# Fitting a minibinder to a carrier domain

The surface this binder covers is a largely hydrophobic helical face, bordered by charged side chains and a loop with exposed backbone. It belongs to a carrier domain-containing protein from Pseudonocardiaceae, and a 71-residue minibinder meets it with helices 1 and 4. The structures and binding effects described here all come from computation, not measurement.

Target sequence: MTTNEAVDSVADSEVATRISAYVETKAKAAVAHDTDLAEAGILTSMVAMEMVVFLESAFEISIIGRDLKMDNFRTVNTMAALVTRLRETAADA

Starting binder: QERRRIRLIKRLLRSIVARAGGRGADFLRALDGDFDDEATIKTAFKTFRETYGDKNRDADDVKNLYEFLFA

Modelled complex:
């Protein structure tokens, strides 16, 4: 428990920024952190596979099982939340 | 393009199965062989699901992987 800073830092954090930068290389355009990448036509099956590889490598996490769902990759924000959760779980190991 | 897609699919299959359990071990050994396109891999994975992705346990991991890769 602590102050409220931790909650906001995830959404605007280094994680979200790094993910956004990668997404923008695929979109070839700037993308808002809450843009639905599937609806925008950016999140193809190829891009989704590349995203998993990127996230696992960049943040040293493993995305498996129930976490491997397209809904987790629909926005920069949801990917940042996934990464943060998986890093916290890995740290407790 | 197709070769790159196939390499990504195989990489994800190896990574995910290694972490999620061994039900895909025979399938992964087959992937080292002659699967050279997405359609062939998709067919083989469907056959794997019918043969090994049986009950309620690891079937969800296999189903989630299939949907992620091919949906």
């Amino acid at each position: 428990m602590t102050t409220n800073e931790a909650v906001d830092s995830v959404a605007d954090s280094e994680v979200a920024t790094r993910i956004s930068a990668y997404v923008e290389t695929k979109a070839k355009a700037a993308v808002a952190h809450d843009t639905d990448l599937a609806e925008a036509g950016i999140l193809t099956s190829m891009v989704a596979m590349e995203m998993v590889v990127f996230l696992e490598s960049a943040f040293e996490i493993s995305i498996i099982g129930r976490d491997l769902k397209m809904d987790n990759f629909r926005t920069v924000n949801t990917m940042a939340a996934l990464v943060t959760r998986l890093r916290e779980t890995a740290a407790d190991a | 393009q197709e070769r790159r897609r196939i390499r990504l699919i195989k990489r994800l299959l190896r990574s995910i199965v290694a972490r999620a359990g061994g039900r895909g071990a025979d399938f992964l050994r087959a992937l080292d062989g002659d699967f050279d396109d997405e359609a062939t891999i998709k067919t083989a994975f469907k056959t794997f699901r019918e043969t090994y992705g049986d009950k309620n346990r690891d079937a969800d991991d296999v189903k989630n992987l299939y949907e992620f890769l091919f949906a």

Each mutant is built on the current lead, the best design so far, and compared with it. Changes are always in the binder.

## The helical face around the target's M49

The first mutant combines L to M at position 12, D to E at 61 and L to K at 69. The predicted verdict is greatly reduced binding. In the starting design, both leucines rest on the target's M49, and D61 touches its G65. The mutant has no reliable pose, so any explanation is inference, but lysine seems a poor partner for an oily methionine.

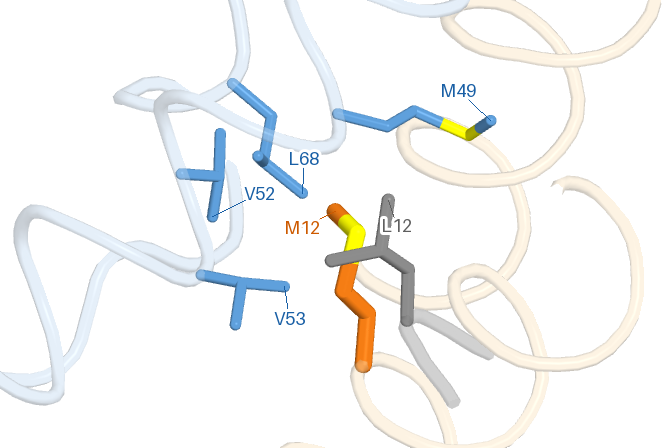
L to M at position 12 beside the target's M49, V52 and V53, with the old side chain gray, the new one orange and target residues blue. Only one of the repeated predictions is pictured each time, with dashes for its possible hydrogen bonds; the text goes by what most predictions agree on, which may be fewer bonds.

When I to H at position 9, R to V at 11 and L to H at 69 are introduced, the modelled complex is far weaker. I9 and L69 normally cover the target's M49, while R11 lies against its V53. The new placement is uncertain, though polar histidines may spoil that nonpolar cover.

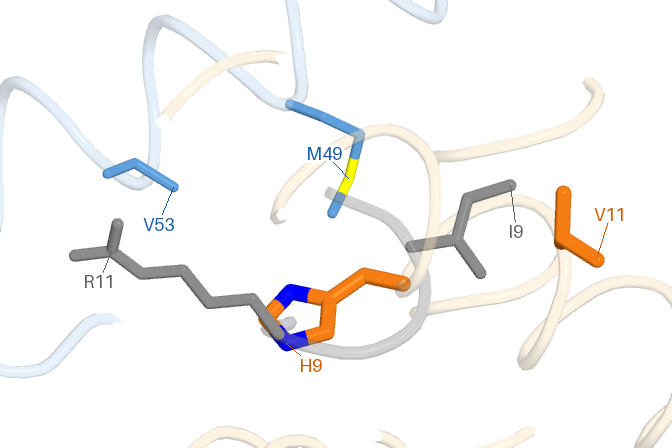
I to H at position 9 and R to V at 11, with the target's M49 and V53.

With S to K at position 15, N to S at 64 and F to D at 68, the predicted grip loosens sharply. S15 and N64 only graze the target, but F68 nestles among its A48, M49, V52, L68, M70 and F73. No dependable pose emerges, and burying a carboxylate in that patch is the likeliest problem.

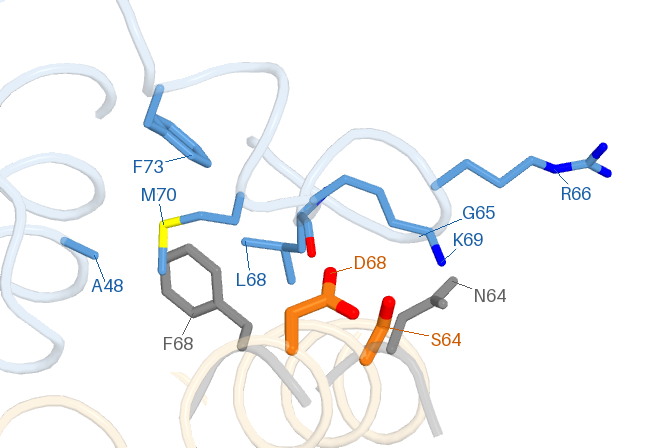
F to D at position 68 and N to S at 64, near the target's L68, M70 and F73.

For Q to N at position 1, R to A at 4 and I to L at 16, the computed strength of binding persists. Position 1 still brushes the target's M46. Alanine gives up R4's salt bridge to the target's E50 but also ends a like-charge encounter with its K26, and these may offset each other. L16 loses isoleucine's packing on the target's I64 and L68, which therefore looks dispensable.

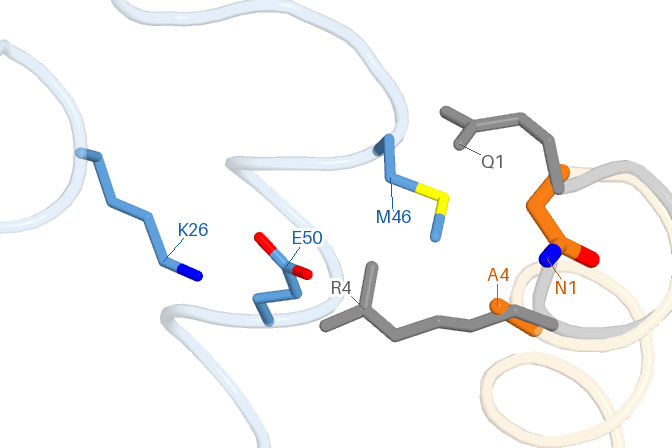
R to A at position 4 and Q to N at 1, with the target's K26, M46 and E50.

Predicted affinity for R to P at position 5 plus F to W at 68 goes down steeply. R5 had leaned on the target's M46, and the mutant cannot be placed with confidence. Proline may disrupt helix 1, or tryptophan may be too bulky for phenylalanine's site.

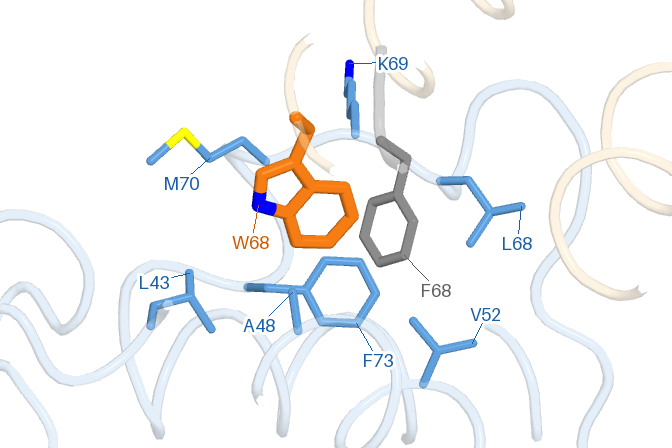
F to W at position 68 among the target's A48, V52, L68, M70 and F73.

In silico, R to F at position 5, D to Y at 61 and N to K at 64 should lower affinity greatly. The original residues touch the target at M46 and around G65. Larger side chains might crowd these spots, but no trustworthy pose is available to show it.

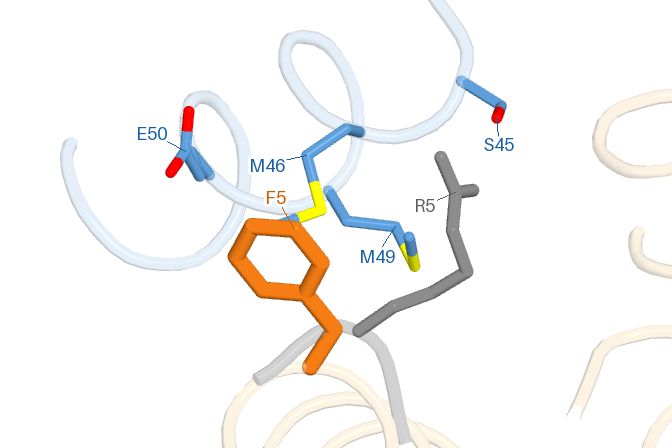
R to F at position 5, overlaid on the earlier pose beside the target's S45, M46 and M49.

The computed verdict on R to Y at position 4, D to N at 61 and F to K at 68 is much poorer binding, with an unresolved pose. Losing R4 was tolerated earlier, so suspicion falls more on the charge introduced into the target's hydrophobic patch, though the other changes may contribute.

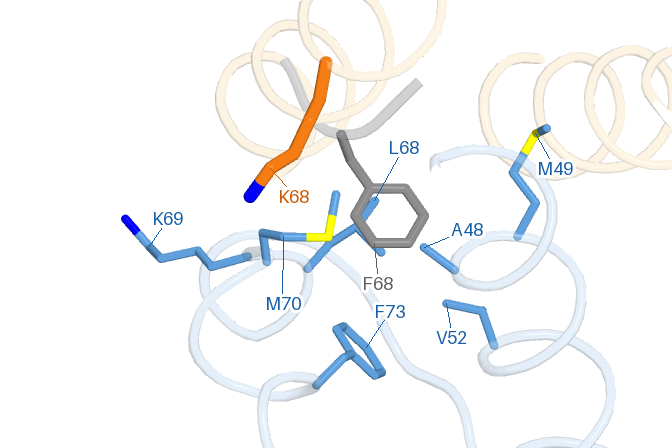
F to K at position 68, overlaid on the earlier pose near the target's M49, L68 and F73.

## The target's E56, its loop and the neighboring face

When S to R at position 15 and A to L at 71 are introduced, the predicted complex is essentially no different. Serine only skimmed the target's E56, whereas arginine forms a salt bridge with it. However, the binder's R19 stops packing on the target's I64, perhaps cancelling the benefit. Position 71 makes no lasting contact either way.

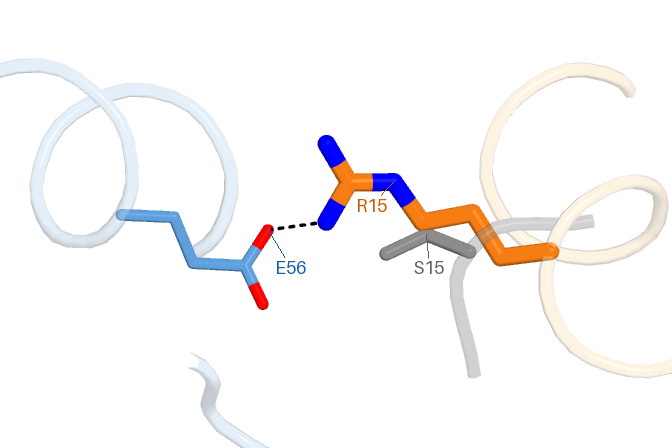
S to R at position 15, with the target's E56.

With R to N at position 4, L to M at 65 and F to Y at 68, the modelled grip loosens drastically. The binder's L65 had only a glancing contact with the target's L68. Tyrosine's hydroxyl may be unwelcome in the oily site F68 occupied, but the pose is too doubtful to tell.

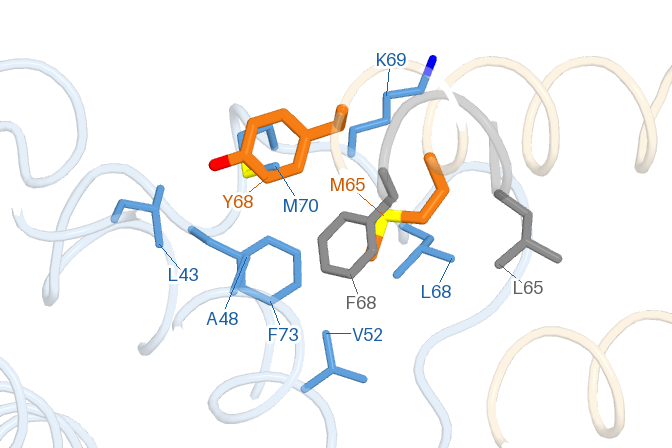
F to Y at position 68 and L to M at 65, overlaid on the earlier pose near the target's L68, M70 and F73.

For L to I at position 8, D to H at 61 and L to V at 65, the expected strength of binding shrinks. L8 had fitted against the target's M46, M49 and E50. Isoleucine and valine branch near the backbone and suit helices less well than leucine, a possible cause given no clear pose.

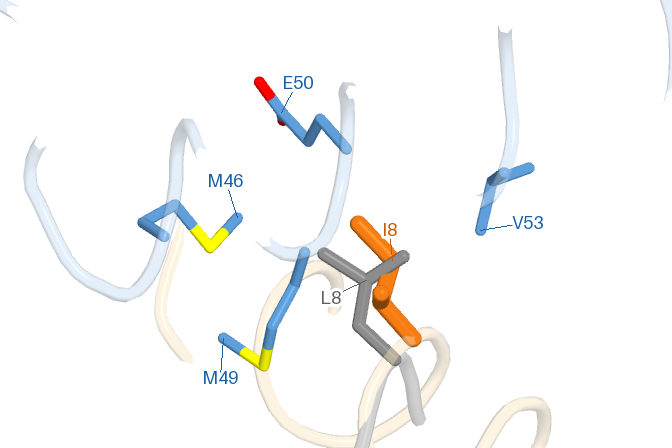
L to I at position 8, with the target's M46, M49, E50 and V53.

Predicted affinity for S to K at position 15 with I to E at 16 goes up. K15 forms a salt bridge with the target's E56 and hydrogen bonds to its S62 and the backbone of I63. E16 trades hydrophobic packing for a hydrogen bond to the target's G65 backbone, and the binder's D61 gains a salt bridge to R66. Polar partners seem to suit this loop, suggesting that K15 was not the trouble in the third mutant. This pair is carried into a new lead.

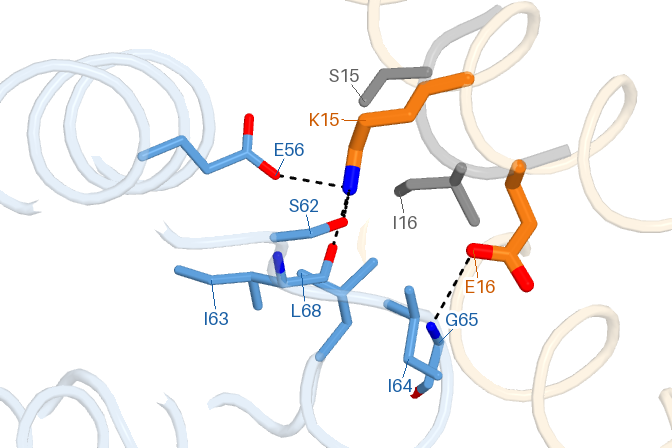
S to K at position 15 and I to E at 16, along the target's E56, S62, I63 and G65.

## Helix 2 and the edges of the interface

In silico, R to A at position 23 and A to R at 30 should raise affinity. Both sit in helix 2 without steady target contact before or after, so the contacts offer no explanation. This mutant becomes the current lead.

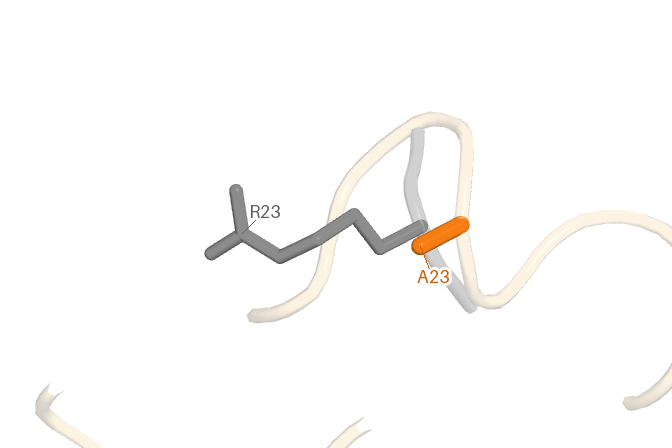
R to A at position 23, with no target residue close enough to draw.

The predicted verdict on R to E at position 5, E to R at 16 and L to V at 65 is reduced binding. E5 keeps its packing and adds a hydrogen bond to the target's S45, while V65 still touches the target's L68. R16 leaves the target's G65 for E56 and the I63 backbone, and K15 loses its own bond to that backbone. The two positive side chains may be competing.

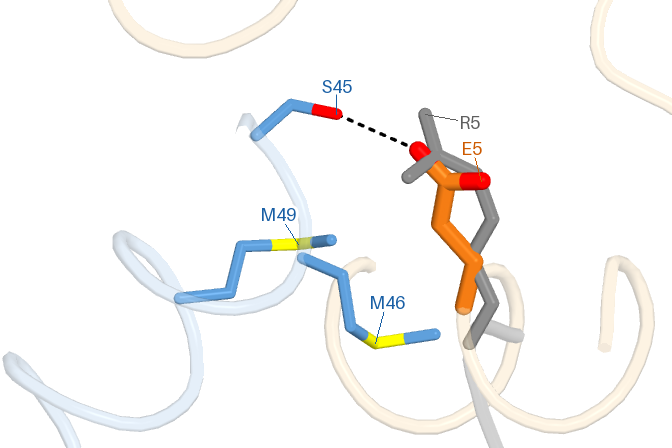
R to E at position 5, with the target's S45, M46 and M49.

When K to R at position 15 and E to D at 67 are introduced, the computed complex is weaker. Arginine keeps the salt bridge to the target's E56 but drops lysine's hydrogen bonds to S62 and I63. Since position 67 has no steady contact, those losses are the likelier cause, consistent with arginine's earlier neutral showing.

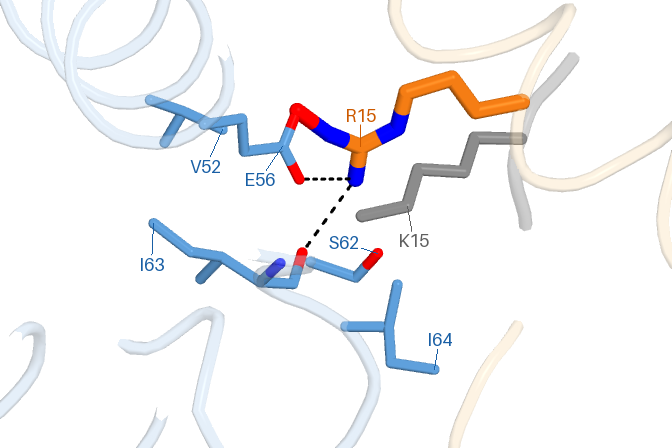
K to R at position 15, with the target's E56, S62 and I63.

With R to N at position 5 and D to H at 61, the predicted grip loosens severely. N5 touches the target's M46 but no longer M49. H61 abandons aspartate's packing on the target's G65 and its salt bridge and backbone hydrogen bond to R66. The binder's N64 and L65 lose packing too, suggesting that D61 helps seat helix 4.

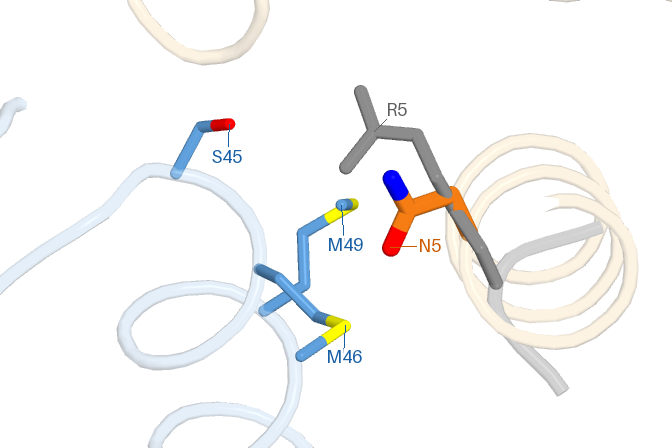
R to N at position 5, with the target's S45, M46 and M49.

## The end of helix 4 and the binder's outer positions

For A to L at position 20, R to I at 49 and L to M at 69, the modelled strength of binding grows. M69 lies on the target's M49 as leucine did, the other two make no steady contact, and R5 slips off the target's M46. The contacts leave the gain unexplained, but all three changes join the current lead.

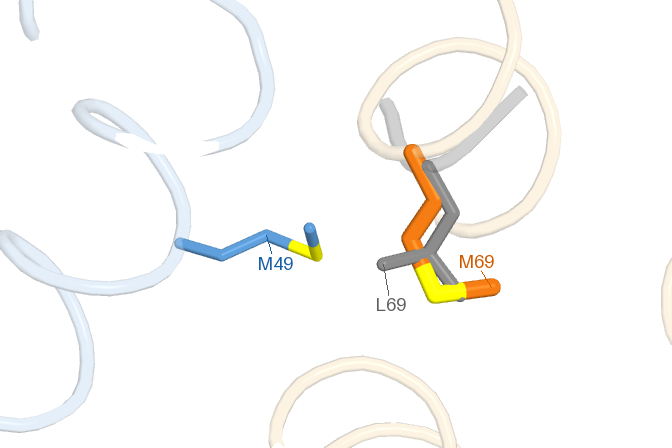
L to M at position 69, with the target's M49.

Predicted affinity for Q to S at position 1, F to L at 35 and F to I at 68 goes up. S1 and L35 have no steady target contact. I68 keeps the target's L68, M70 and F73, releases A48, M49 and V52, and adds a backbone hydrogen bond to S45. The binder's R4, R5 and K15 gain packing, although K15 and D61 lose hydrogen bonds to the loop's backbone. The smaller side chain may let the binder settle differently, and this mutant takes the lead.

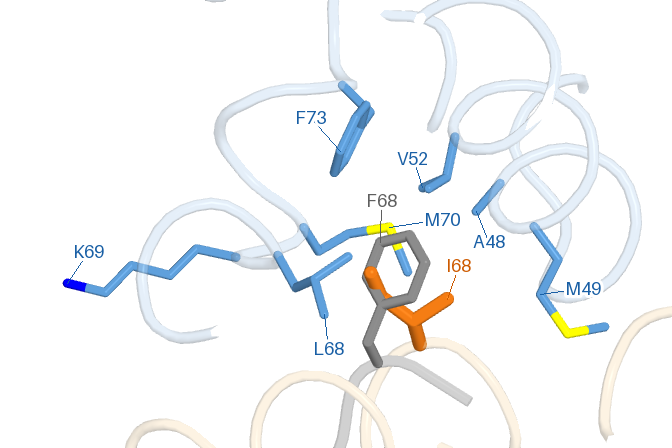
F to I at position 68 among the target's M49, L68, M70 and F73.

In silico, A to R at position 18, I to F at 68 and M to L at 69 should not appreciably alter affinity. R18 stays clear of the target. F68 recovers its broader packing, while positions 68 and 69 lose their backbone bonds to the target's S45. Either hydrophobic pair seems workable, so neither I68 nor M69 can claim the earlier gains alone. The current lead stays.

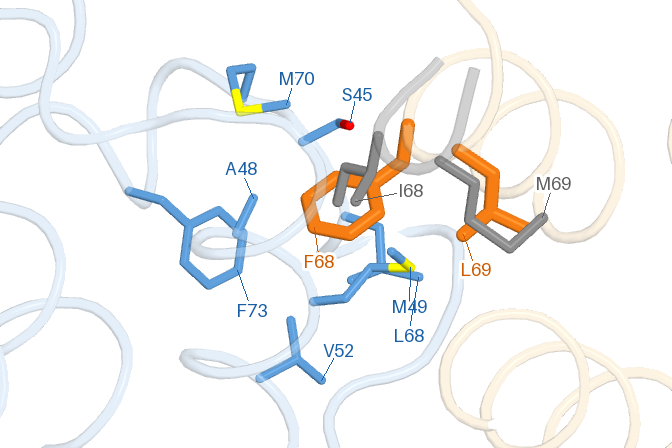
I to F at position 68 and M to L at 69, with the target's S45, M49, M70 and F73.

The computed verdict on T to S at position 47 and D to E at 58 is unchanged binding. Both changes are conservative, and neither position holds a target contact before or after. They are not kept.

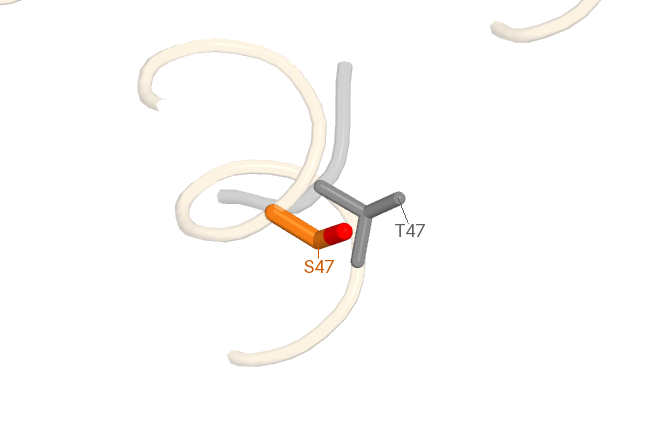
T to S at position 47, with no target residue near enough to show.

## What this target wants

The best design is the seventeenth mutant, which has a confidently modelled interface and is predicted to bind far better than the start. It carries S1, K15, E16, L20, A23, R30, L35, I49, I68 and M69.

Final binder: SERRRIRLIKRLLRKEVARLGGAGADFLRRLDGDLDDEATIKTAFKTFIETYGDKNRDADDVKNLYEIMFA

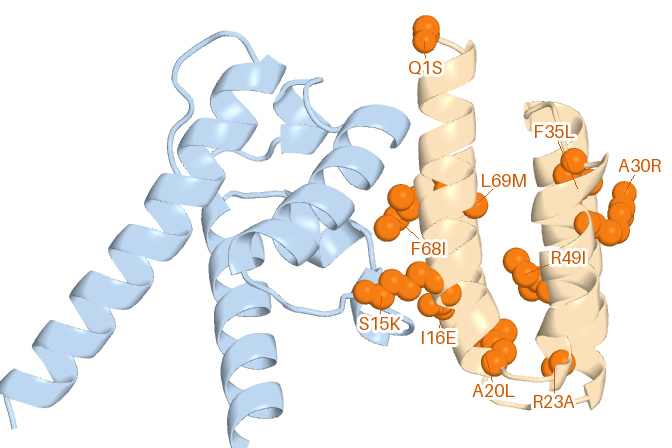
The final complex, with the target pale blue, the binder pale orange and side chains that differ from the start as orange spheres.

The predictions favor a hydrophobic center. Binder residues L8, I9 and L12, with leucine or methionine at 69, cover the target's M46 and M49. Isoleucine or phenylalanine at 68 fills the patch formed by the target's L68, M70 and F73.

Around that center, they favor lysine at 15 for the target's E56 and S62, glutamate at 16 for its G65 backbone, aspartate at 61 beside its R66, and arginine at 5 along its S45, M46 and M49.

They argue against charged, polar or oversized residues at 68, polar ones at 9 and 69, arginine in place of K15 or E16, and replacing R5 or D61. Because every mutant carries several changes, these preferences are inferences from combinations.